# Mutating a nanobody against an arabinanase domain protein

Our target was the extracellular endo-alpha-(1->5)-L-arabinanase C-terminal domain-containing protein from Gammaproteobacteria.

Target sequence: MKKLISLCVFAMVSNSVSAFESQDLNGIWCFYEQEGAGNTVEEKVTITLNDDGTYKWSDVFWKQDGTWSVADDKLIMSDVGSHKLVSVTADKVEMTRGSTMRMRKGACS

Starting nanobody, numbered sequentially along the chain: QVQLVESGGGLVQPGRSLRLSCAASGYDISGDRMAWYRQAPGKQRELVASISSSGSANYADSVKGRFTISRDNGKNTVYLQMNSLKPEDTAVYYCNVFYSGYWGQGTQVTVSS

Backbone model:
Amino acid sequence: MKKLISLCVFAMVSNSVSAFESQDLNGIWCFYEQEGAGNTVEEKVTITLNDDGTYKWSDVFWKQDGTWSVADDKLIMSDVGSHKLVSVTADKVEMTRGSTMRMRKGACS
Amino acid sequence: QVQLVESGGGLVQPGRSLRLSCAASGYDISGDRMAWYRQAPGKQRELVASISSSGSANYADSVKGRFTISRDNGKNTVYLQMNSLKPEDTAVYYCNVFYSGYWGQGTQVTVSS
């Protein structure tokens, strides 16, 4: 097998060490879990991250729209704040903001 | 260490007002949406109001026109002005960095004749 995996992080001598790109986050996500202080809390928030830099936030309490981006190791959503990205795969996101917060691909059911 | 400390709760008669404060330390709230939640005995915690970093506010229908959320980023503090209080407003009120693990310990508001 060839060692073709080019990580943009390897070519960077800049201040950034992030491997996360906005296109890694594009799509519809279910924020389903928050974990901290020995507790796990179920969440049910559908977050749509569009490739035009807009988002939709939908939970049982309200809905809102705004803009989003990835800067360094952070997912930034206007009118929400920033979450530190820990891992991003095709199906899962783990991030922190005072607790560990988990999303899976697809809308919440 | 991040701390949110609520104050200003108390026992008041219906129709009266209270002003809650939430002072943050160890965390600069100026870039974040901040929220007030409340929880009455035996009920789920519910969002009452939130305010964006730029000052745009949202309210639960049950408090619209009576409650006002505001912020003073220079004091790292969020406020909830509660006018025309009703018995159904009785709850512990919590300050929260919106959709985060940062919560205050709460302040009790009791509205009773």
């Amino acid at each position: 097998m060839k060692k073709l995996i080019s990580l943009c992080v390897f070519a960077m001598v800049s201040n950034s060490v992030s491997a996360f790109e906005s296109q890694d986050l594009n799509g519809i996500w279910c924020f389903y879990e928050q974990e901290g202080a020995g507790n796990t809390v179920e969440e049910k928030v559908t977050i749509t991250l569009n490739d035009d830099g807009t988002y939709k936030w939908s939970d049982v309490f309200w809905k809102q729209d705004g803009t989003w981006s990835v800067a360094d190791d952070k997912l930034i959503m206007s009118d929400v704040g920033s979450h530190k990205l820990v891992s991003v795969t095709a199906d899962k996101v783990e991030m922190t903001r005072g607790s560990t917060m988990r999303m899976r691909k697809g809308a919440c059911s | 260490q991040v701390q949110l400390v609520e104050s200003g709760g108390g026992l008041v008669q219906p129709g009266r007002s209270l002003r809650l404060s939430c002072a943050a330390s160890g965390y600069d709230i100026s870039g974040d949406r901040m929220a007030w939640y409340r929880q009455a005995p035996g009920k789920q915690r519910e969002l009452v109001a939130s305010i964006s970093s730029s000052g745009s506010a949202n309210y639960a229908d049950s408090v619209k026109g009576r409650f006002t959320i505001s912020r003073d980023n220079g004091k790292n503090t969020v406020y909830l002005q509660m006018n025309s209080l009703k018995p159904e407003d009785t709850a512990v009120y919590y300050c929260n960095v919106f959709y985060s693990g940062y919560w205050g310990q709460g302040t009790q508001v009791t509205v009773s004749s």

The structures and binding effects were all computed rather than measured, so they could be mistaken.

## Serine 100 to tryptophan

In the serine 100 to tryptophan variant, the predicted interaction with the target was greatly weakened. Ser100, in the binder's CDR3 loop, had rested against target Arg97. The variant could not be placed reliably, perhaps because the bulky ring lacked room. The starting design remained our reference, the best so far.

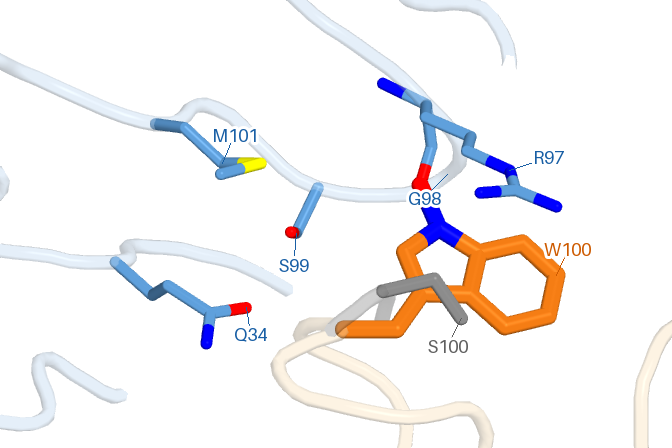
Serine 100 to tryptophan, with the old side chain gray, the new one orange, and target residues including Arg97 and Gly98 blue. Dashes in these pictures mark polar contacts in a single prediction; some don't hold up in repeat predictions, and the text doesn't count them.

## Serine 50 to lysine

Serine 50 to lysine in CDR2, compared with the reference, produced looser predicted binding. Ser50 had only grazed target Trp62. A long, charged side chain may have fitted poorly beside that ring, but no dependable binding position emerged. We kept serine.

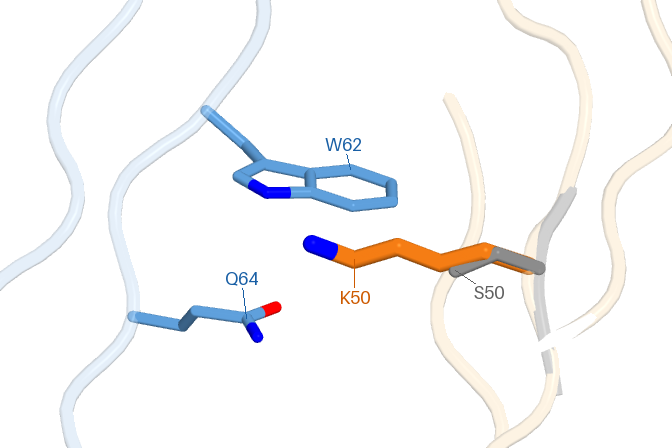
Serine 50 to lysine, laid onto the earlier pose beside target Trp62 and Gln64.

## Valine 97 to aspartate, serine 100 to glutamate

Incorporating these two CDR3 mutations was predicted to reduce affinity. Binder Val97 had brushed target Arg97, whereas aspartate found no steady partner. Glu100 added a salt bridge to that arginine and backbone hydrogen bonds to target Gly98 and Ser99.

But the binder shifted. Its Phe98 lost a backbone hydrogen bond to target Arg97, and its Tyr99 left target Phe31 and Val45. Those losses may have outweighed the gains, and neither mutation was kept.

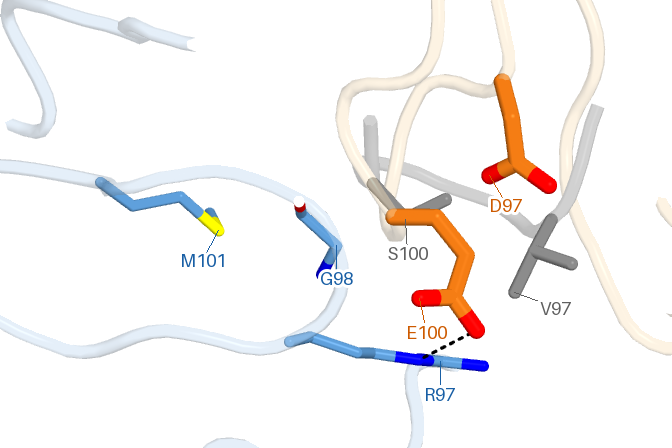
Valine 97 to aspartate and serine 100 to glutamate, near target Arg97, Gly98 and Met101.

## Glycine 101 to threonine

In the glycine 101 to threonine variant, the modelled interaction was much weaker. Gly101 in CDR3 had hydrogen-bonded to target Arg97, backbone to backbone. Glycine permits close approaches and conformations that a branched residue resists, which might explain why no convincing complex formed. Glycine stayed.

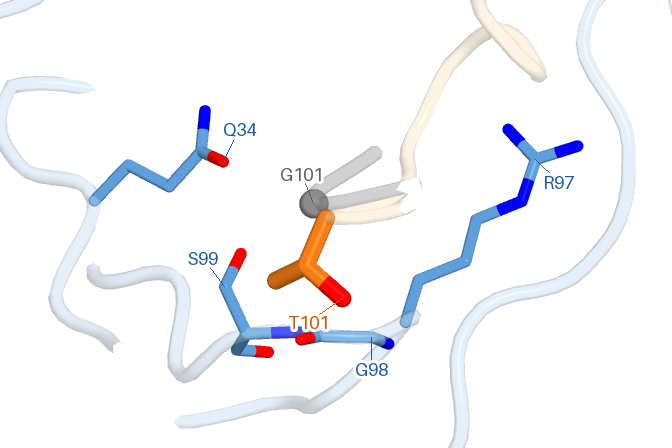
Glycine 101 to threonine, overlaid on the earlier pose near target Gln34 and Arg97.

## Glycine 31 to serine, tyrosine 102 to isoleucine

This pair produced far looser predicted binding than the reference and was dropped. Gly31 in CDR1 had no steady contact, while Tyr102 in CDR3 had lain against target Arg97 and Gly98. Losing the flat ring was a plausible cause, but the variant's placement was uncertain and neither mutation was tested alone.

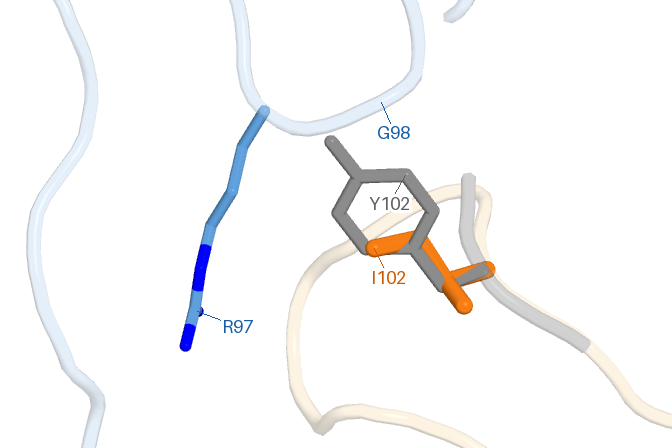
Tyrosine 102 to isoleucine, laid onto the earlier pose beside target Arg97 and Gly98.

## Phenylalanine 98 to leucine, glycine 101 to tyrosine

Incorporating these CDR3 mutations was predicted to reduce affinity sharply. Binder Phe98 had packed against target Trp57 and Trp62, and the variant had no trustworthy pose. Given the threonine result, crowding at position 101 was the likelier culprit. The reference stood.

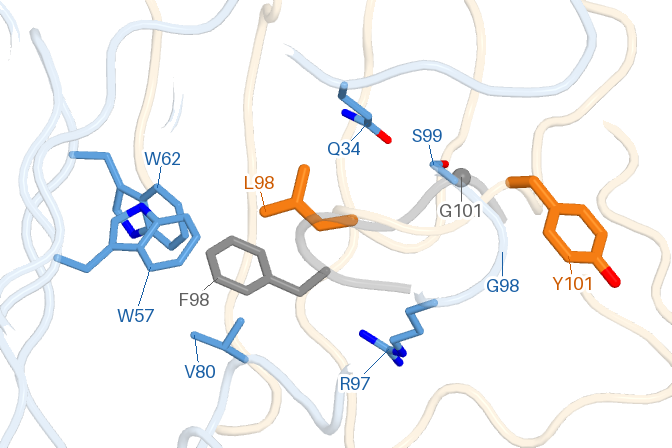
Phenylalanine 98 to leucine and glycine 101 to tyrosine, with target Trp57, Trp62 and Arg97.

## Tyrosine 27 to tryptophan

In the tyrosine 27 to tryptophan variant, the predicted interaction was essentially preserved. Either ring at this CDR1 position only skimmed target Arg97, suggesting a peripheral role. Binder Tyr99 exchanged target Val45 for Ile47, Met77 and His83 without evident benefit, so we kept the reference.

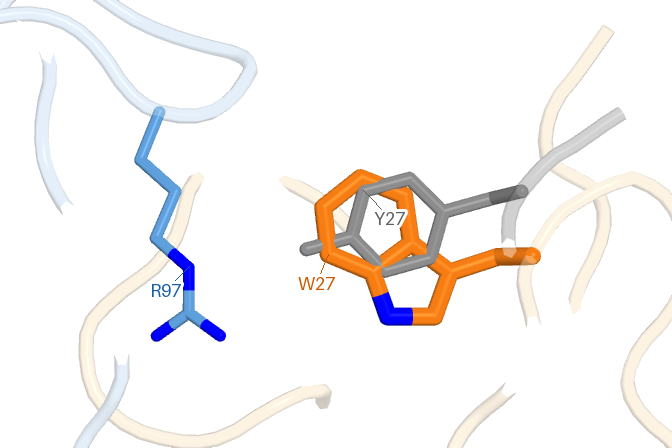
Tyrosine 27 to tryptophan beside target Arg97.

## Glycine 31 to aspartate, serine 50 to isoleucine, serine 52 to arginine, tyrosine 102 to leucine

Together, these mutations produced far looser computed binding than the reference. They spanned all three CDRs, replacing Ser52 against target Asp79 and Tyr102 against target Arg97 and Gly98, along with two less engaged residues. Without a reliable complex, the contacts could not assign blame. None was retained.

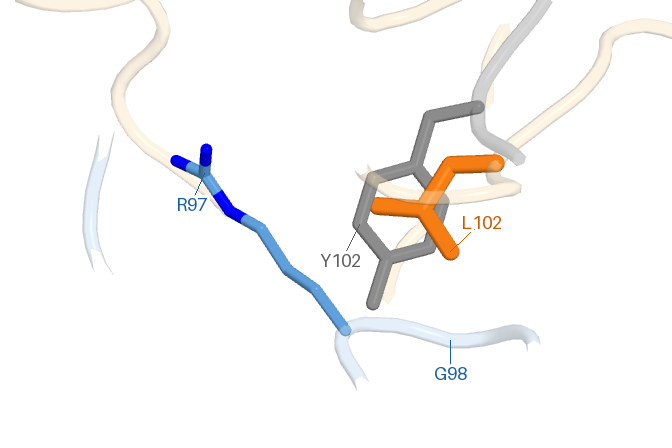
Tyrosine 102 to leucine near target Arg97 and Gly98.

## Tyrosine 27 to glutamine, arginine 33 to phenylalanine, phenylalanine 98 to valine, serine 100 to glutamine

Incorporating this set in CDR1 and CDR3 was predicted to cut affinity severely. Binder Arg33 had leaned on target Trp62 and hydrogen-bonded to the backbone of target Asp79. A phenylalanine side chain could not supply that bond, and Val98 offered the target's tryptophans less surface. Either might have mattered, but the pose was unresolved. We discarded the set.

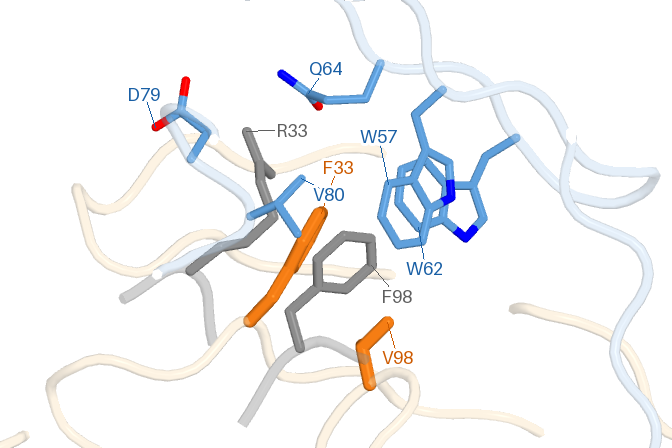
Arginine 33 to phenylalanine and phenylalanine 98 to valine, with target Trp57, Trp62 and Asp79.

## Phenylalanine 98 to leucine, tyrosine 99 to arginine

In this double CDR3 variant, the predicted interaction was strengthened. Tyr99 had packed against target Phe31, Val45 and Trp57. Arg99 instead lay along target Trp57 and Trp62 and formed salt bridges with target Glu43 and Asp59. Leu98 kept its contact with target Trp62 and its backbone hydrogen bond to target Arg97.

Arginine plausibly suited a site with acids beside aromatic rings, although this round did not separate the two mutations. Both entered the new reference.

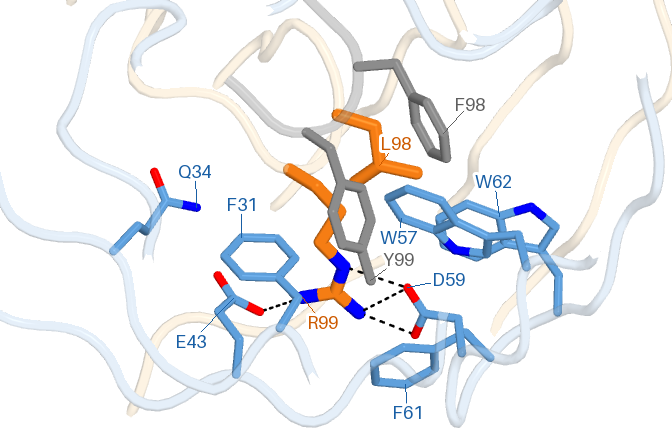
Phenylalanine 98 to leucine and tyrosine 99 to arginine, with target Glu43, Trp57, Asp59 and Trp62.

## Arginine 99 to isoleucine, glycine 101 to threonine

Compared with that reference, these CDR3 mutations produced much looser predicted binding, with no credible pose. Isoleucine could not make Arg99's salt bridges, but Thr101 had already been damaging alone, so we learned little about hydrophobic residues at position 99. Neither went forward.

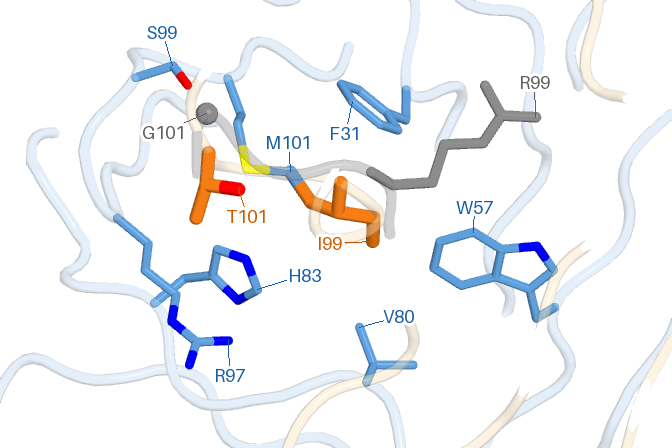
Arginine 99 to isoleucine and glycine 101 to threonine, near target Phe31, Trp57 and Arg97.

## Arginine 33 to lysine, serine 54 to glutamate, leucine 98 to glutamate, glycine 101 to arginine

Incorporating these mutations across the three CDRs was predicted to reduce affinity greatly. Ser54 had scarcely reached target Asp79, so the likelier problems were a negative charge where Leu98 had met target Trp62 and the loss of Gly101. The variant could not be positioned with confidence, and the reference held.

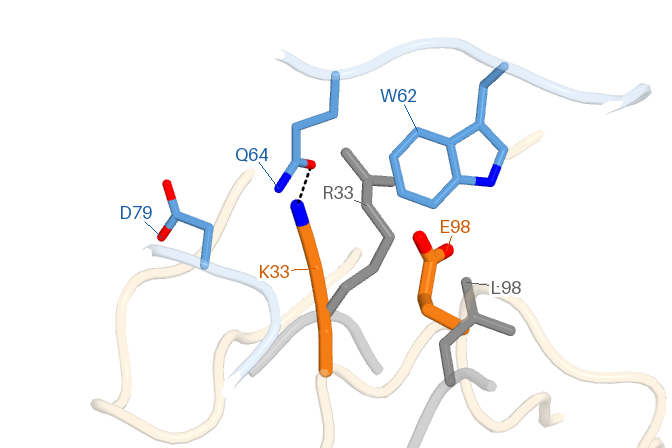
Arginine 33 to lysine and leucine 98 to glutamate, with target Trp62, Gln64 and Asp79.

## Aspartate 32 to glutamine

In the aspartate 32 to glutamine variant, the modelled interaction was strengthened. This CDR1 residue traded a salt bridge with target Arg97 for a hydrogen bond, which hardly explained a gain. Elsewhere, though, binder Leu47 and Ser50 settled against target Trp62, and Asn58 against target Phe61. Glutamine may have allowed better seating overall, and it joined the reference.

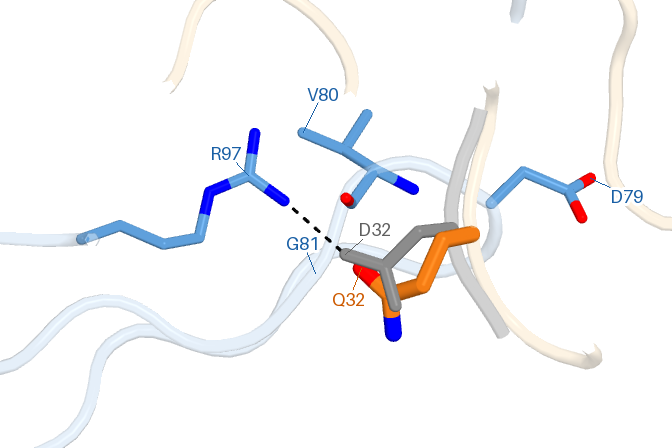
Aspartate 32 to glutamine near target Asp79 and Arg97.

## Asparagine 58 to serine, tyrosine 59 to tryptophan, leucine 98 to isoleucine, serine 100 to threonine

These CDR2 and CDR3 mutations produced far looser predicted binding than the reference. The shorter Ser58 only brushed target Phe61 and Trp62, Trp59 made no steady contact, and Ile98 lost target Trp57 and the backbone bond to Arg97. Thr100 still met that arginine, but binder Leu47 and Ser50 came off target Trp62. Thinner coverage of the aromatic surface probably hurt, and we kept none of them.

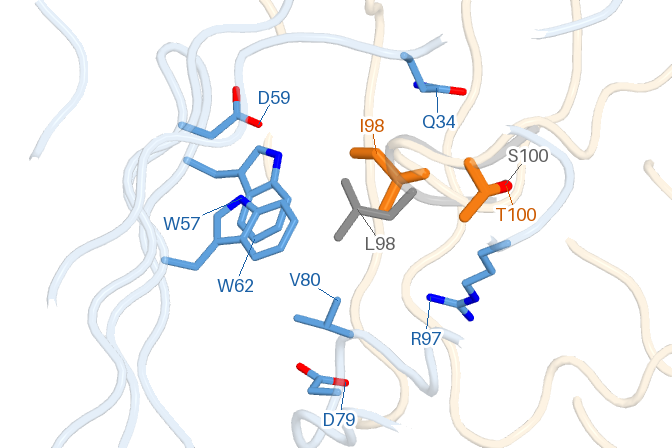
Leucine 98 to isoleucine and serine 100 to threonine, with target Trp57, Trp62 and Arg97.

## Glycine 101 to asparagine

Incorporating glycine 101 to asparagine was expected to lower affinity steeply. In the reference, this CDR3 backbone hydrogen-bonded to target Gln34, Arg97 and Ser99. Asparagine left no reliable pose, again suggesting little tolerance for a side chain here. We retained glycine.

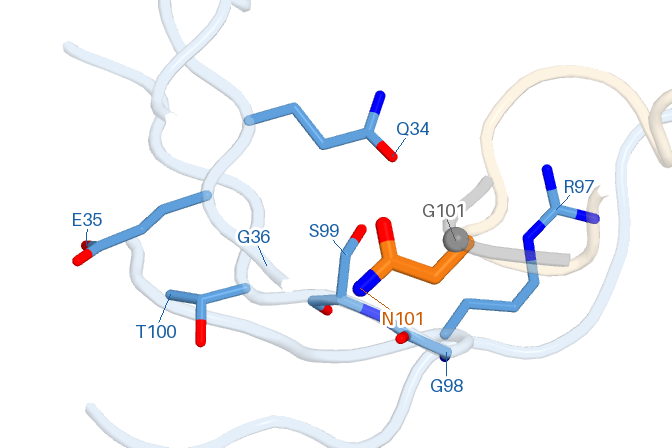
Glycine 101 to asparagine, overlaid on the earlier pose near target Gln34, Arg97 and Ser99.

## Arginine 33 to lysine

In the arginine 33 to lysine variant, the predicted interaction was greatly weakened. Lysine in CDR1 still touched target Trp62 and hydrogen-bonded to target Gln64, but lost the packing on Gln64 and the backbone bond to target Asp79. Binder Ser50 and Ala60 also lost target Trp62 and Phe61, respectively. Charge alone apparently did not suffice in this setting, so arginine stayed.

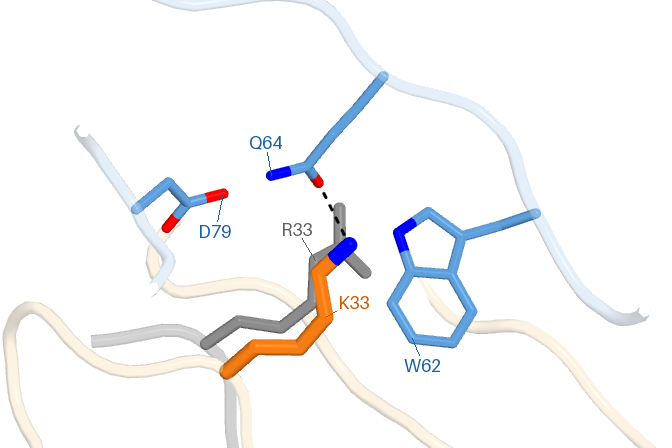
Arginine 33 to lysine beside target Trp62, Gln64 and Asp79.

## Asparagine 58 to glycine, tyrosine 59 to histidine

This CDR2 pair produced much looser computed binding than the reference and was set aside. Position 59 grazed target Phe61 either way, but glycine gave up Asn58's packing against target Phe61 and Trp62. The disturbance seemed to spread, as binder Arg33 and Leu98 lost their backbone bonds to target Asp79 and Arg97.

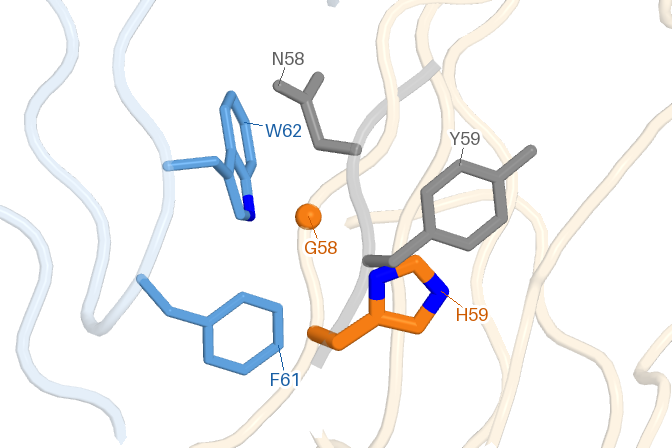
Asparagine 58 to glycine and tyrosine 59 to histidine, beside target Phe61 and Trp62.

## Glutamine 32 to glutamate, arginine 33 to lysine, leucine 98 to phenylalanine, arginine 99 to phenylalanine

Incorporating these mutations was predicted to boost affinity, and they became the reference. The pose shifted. In CDR3, Phe99 gave up arginine's salt bridges and nestled among target Phe31, Ile47, Trp57, Met77, Val80, His83, Met95 and Met101, a largely hydrophobic pocket. Phe98 left target Trp62 and lay against Trp57, Gln64 and Val80.

In CDR1, Glu32 and Lys33 formed salt bridges with target Arg97 and Asp79, respectively. Filling the pocket was an attractive explanation, though no mutation could take sole credit. Lys33, so costly alone, was accommodated among these new neighbours.

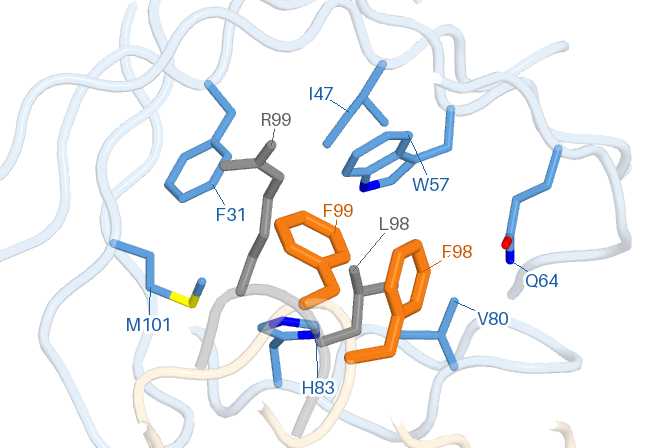
Leucine 98 and arginine 99 to phenylalanine, with target Phe31, Ile47, Trp57, Val80 and His83.

## What the predictions favored

That round gave the best design overall, predicted to bind far better than the start. Its net mutations were aspartate 32 to glutamate, arginine 33 to lysine and tyrosine 99 to phenylalanine.

Final sequence: QVQLVESGGGLVQPGRSLRLSCAASGYDISGEKMAWYRQAPGKQRELVASISSSGSANYADSVKGRFTISRDNGKNTVYLQMNSLKPEDTAVYYCNVFFSGYWGQGTQVTVSS

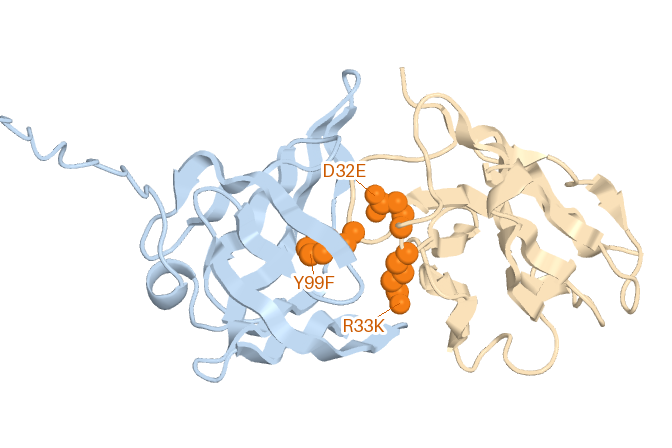
The final complex, with the target pale blue, the binder pale orange, and side chains that differ from the start as orange spheres.

The predictions favored a CDR3 that combined hydrophobic packing with backbone hydrogen bonds to target Arg97. In the best design, Phe99 filled the pocket, although arginine there had offered an alternative by reaching nearby acids. Position 98 suited phenylalanine or leucine, followed along the loop by a small Ser100, glycine at 101 and an aromatic Tyr102.

Around that core, they favored glutamine or glutamate at binder position 32, facing target Arg97, and a positive residue at 33 near target Gln64 and Asp79, with lysine succeeding only in combination. Binder Ser50 and Asn58, together with framework Gln44, Glu46 and Leu47, covered target Phe61 and Trp62.

They disfavored tryptophan at binder position 100, lysine at 50, combinations that shortened Asn58 or replaced Tyr102, and, most consistently, every replacement tried for Gly101.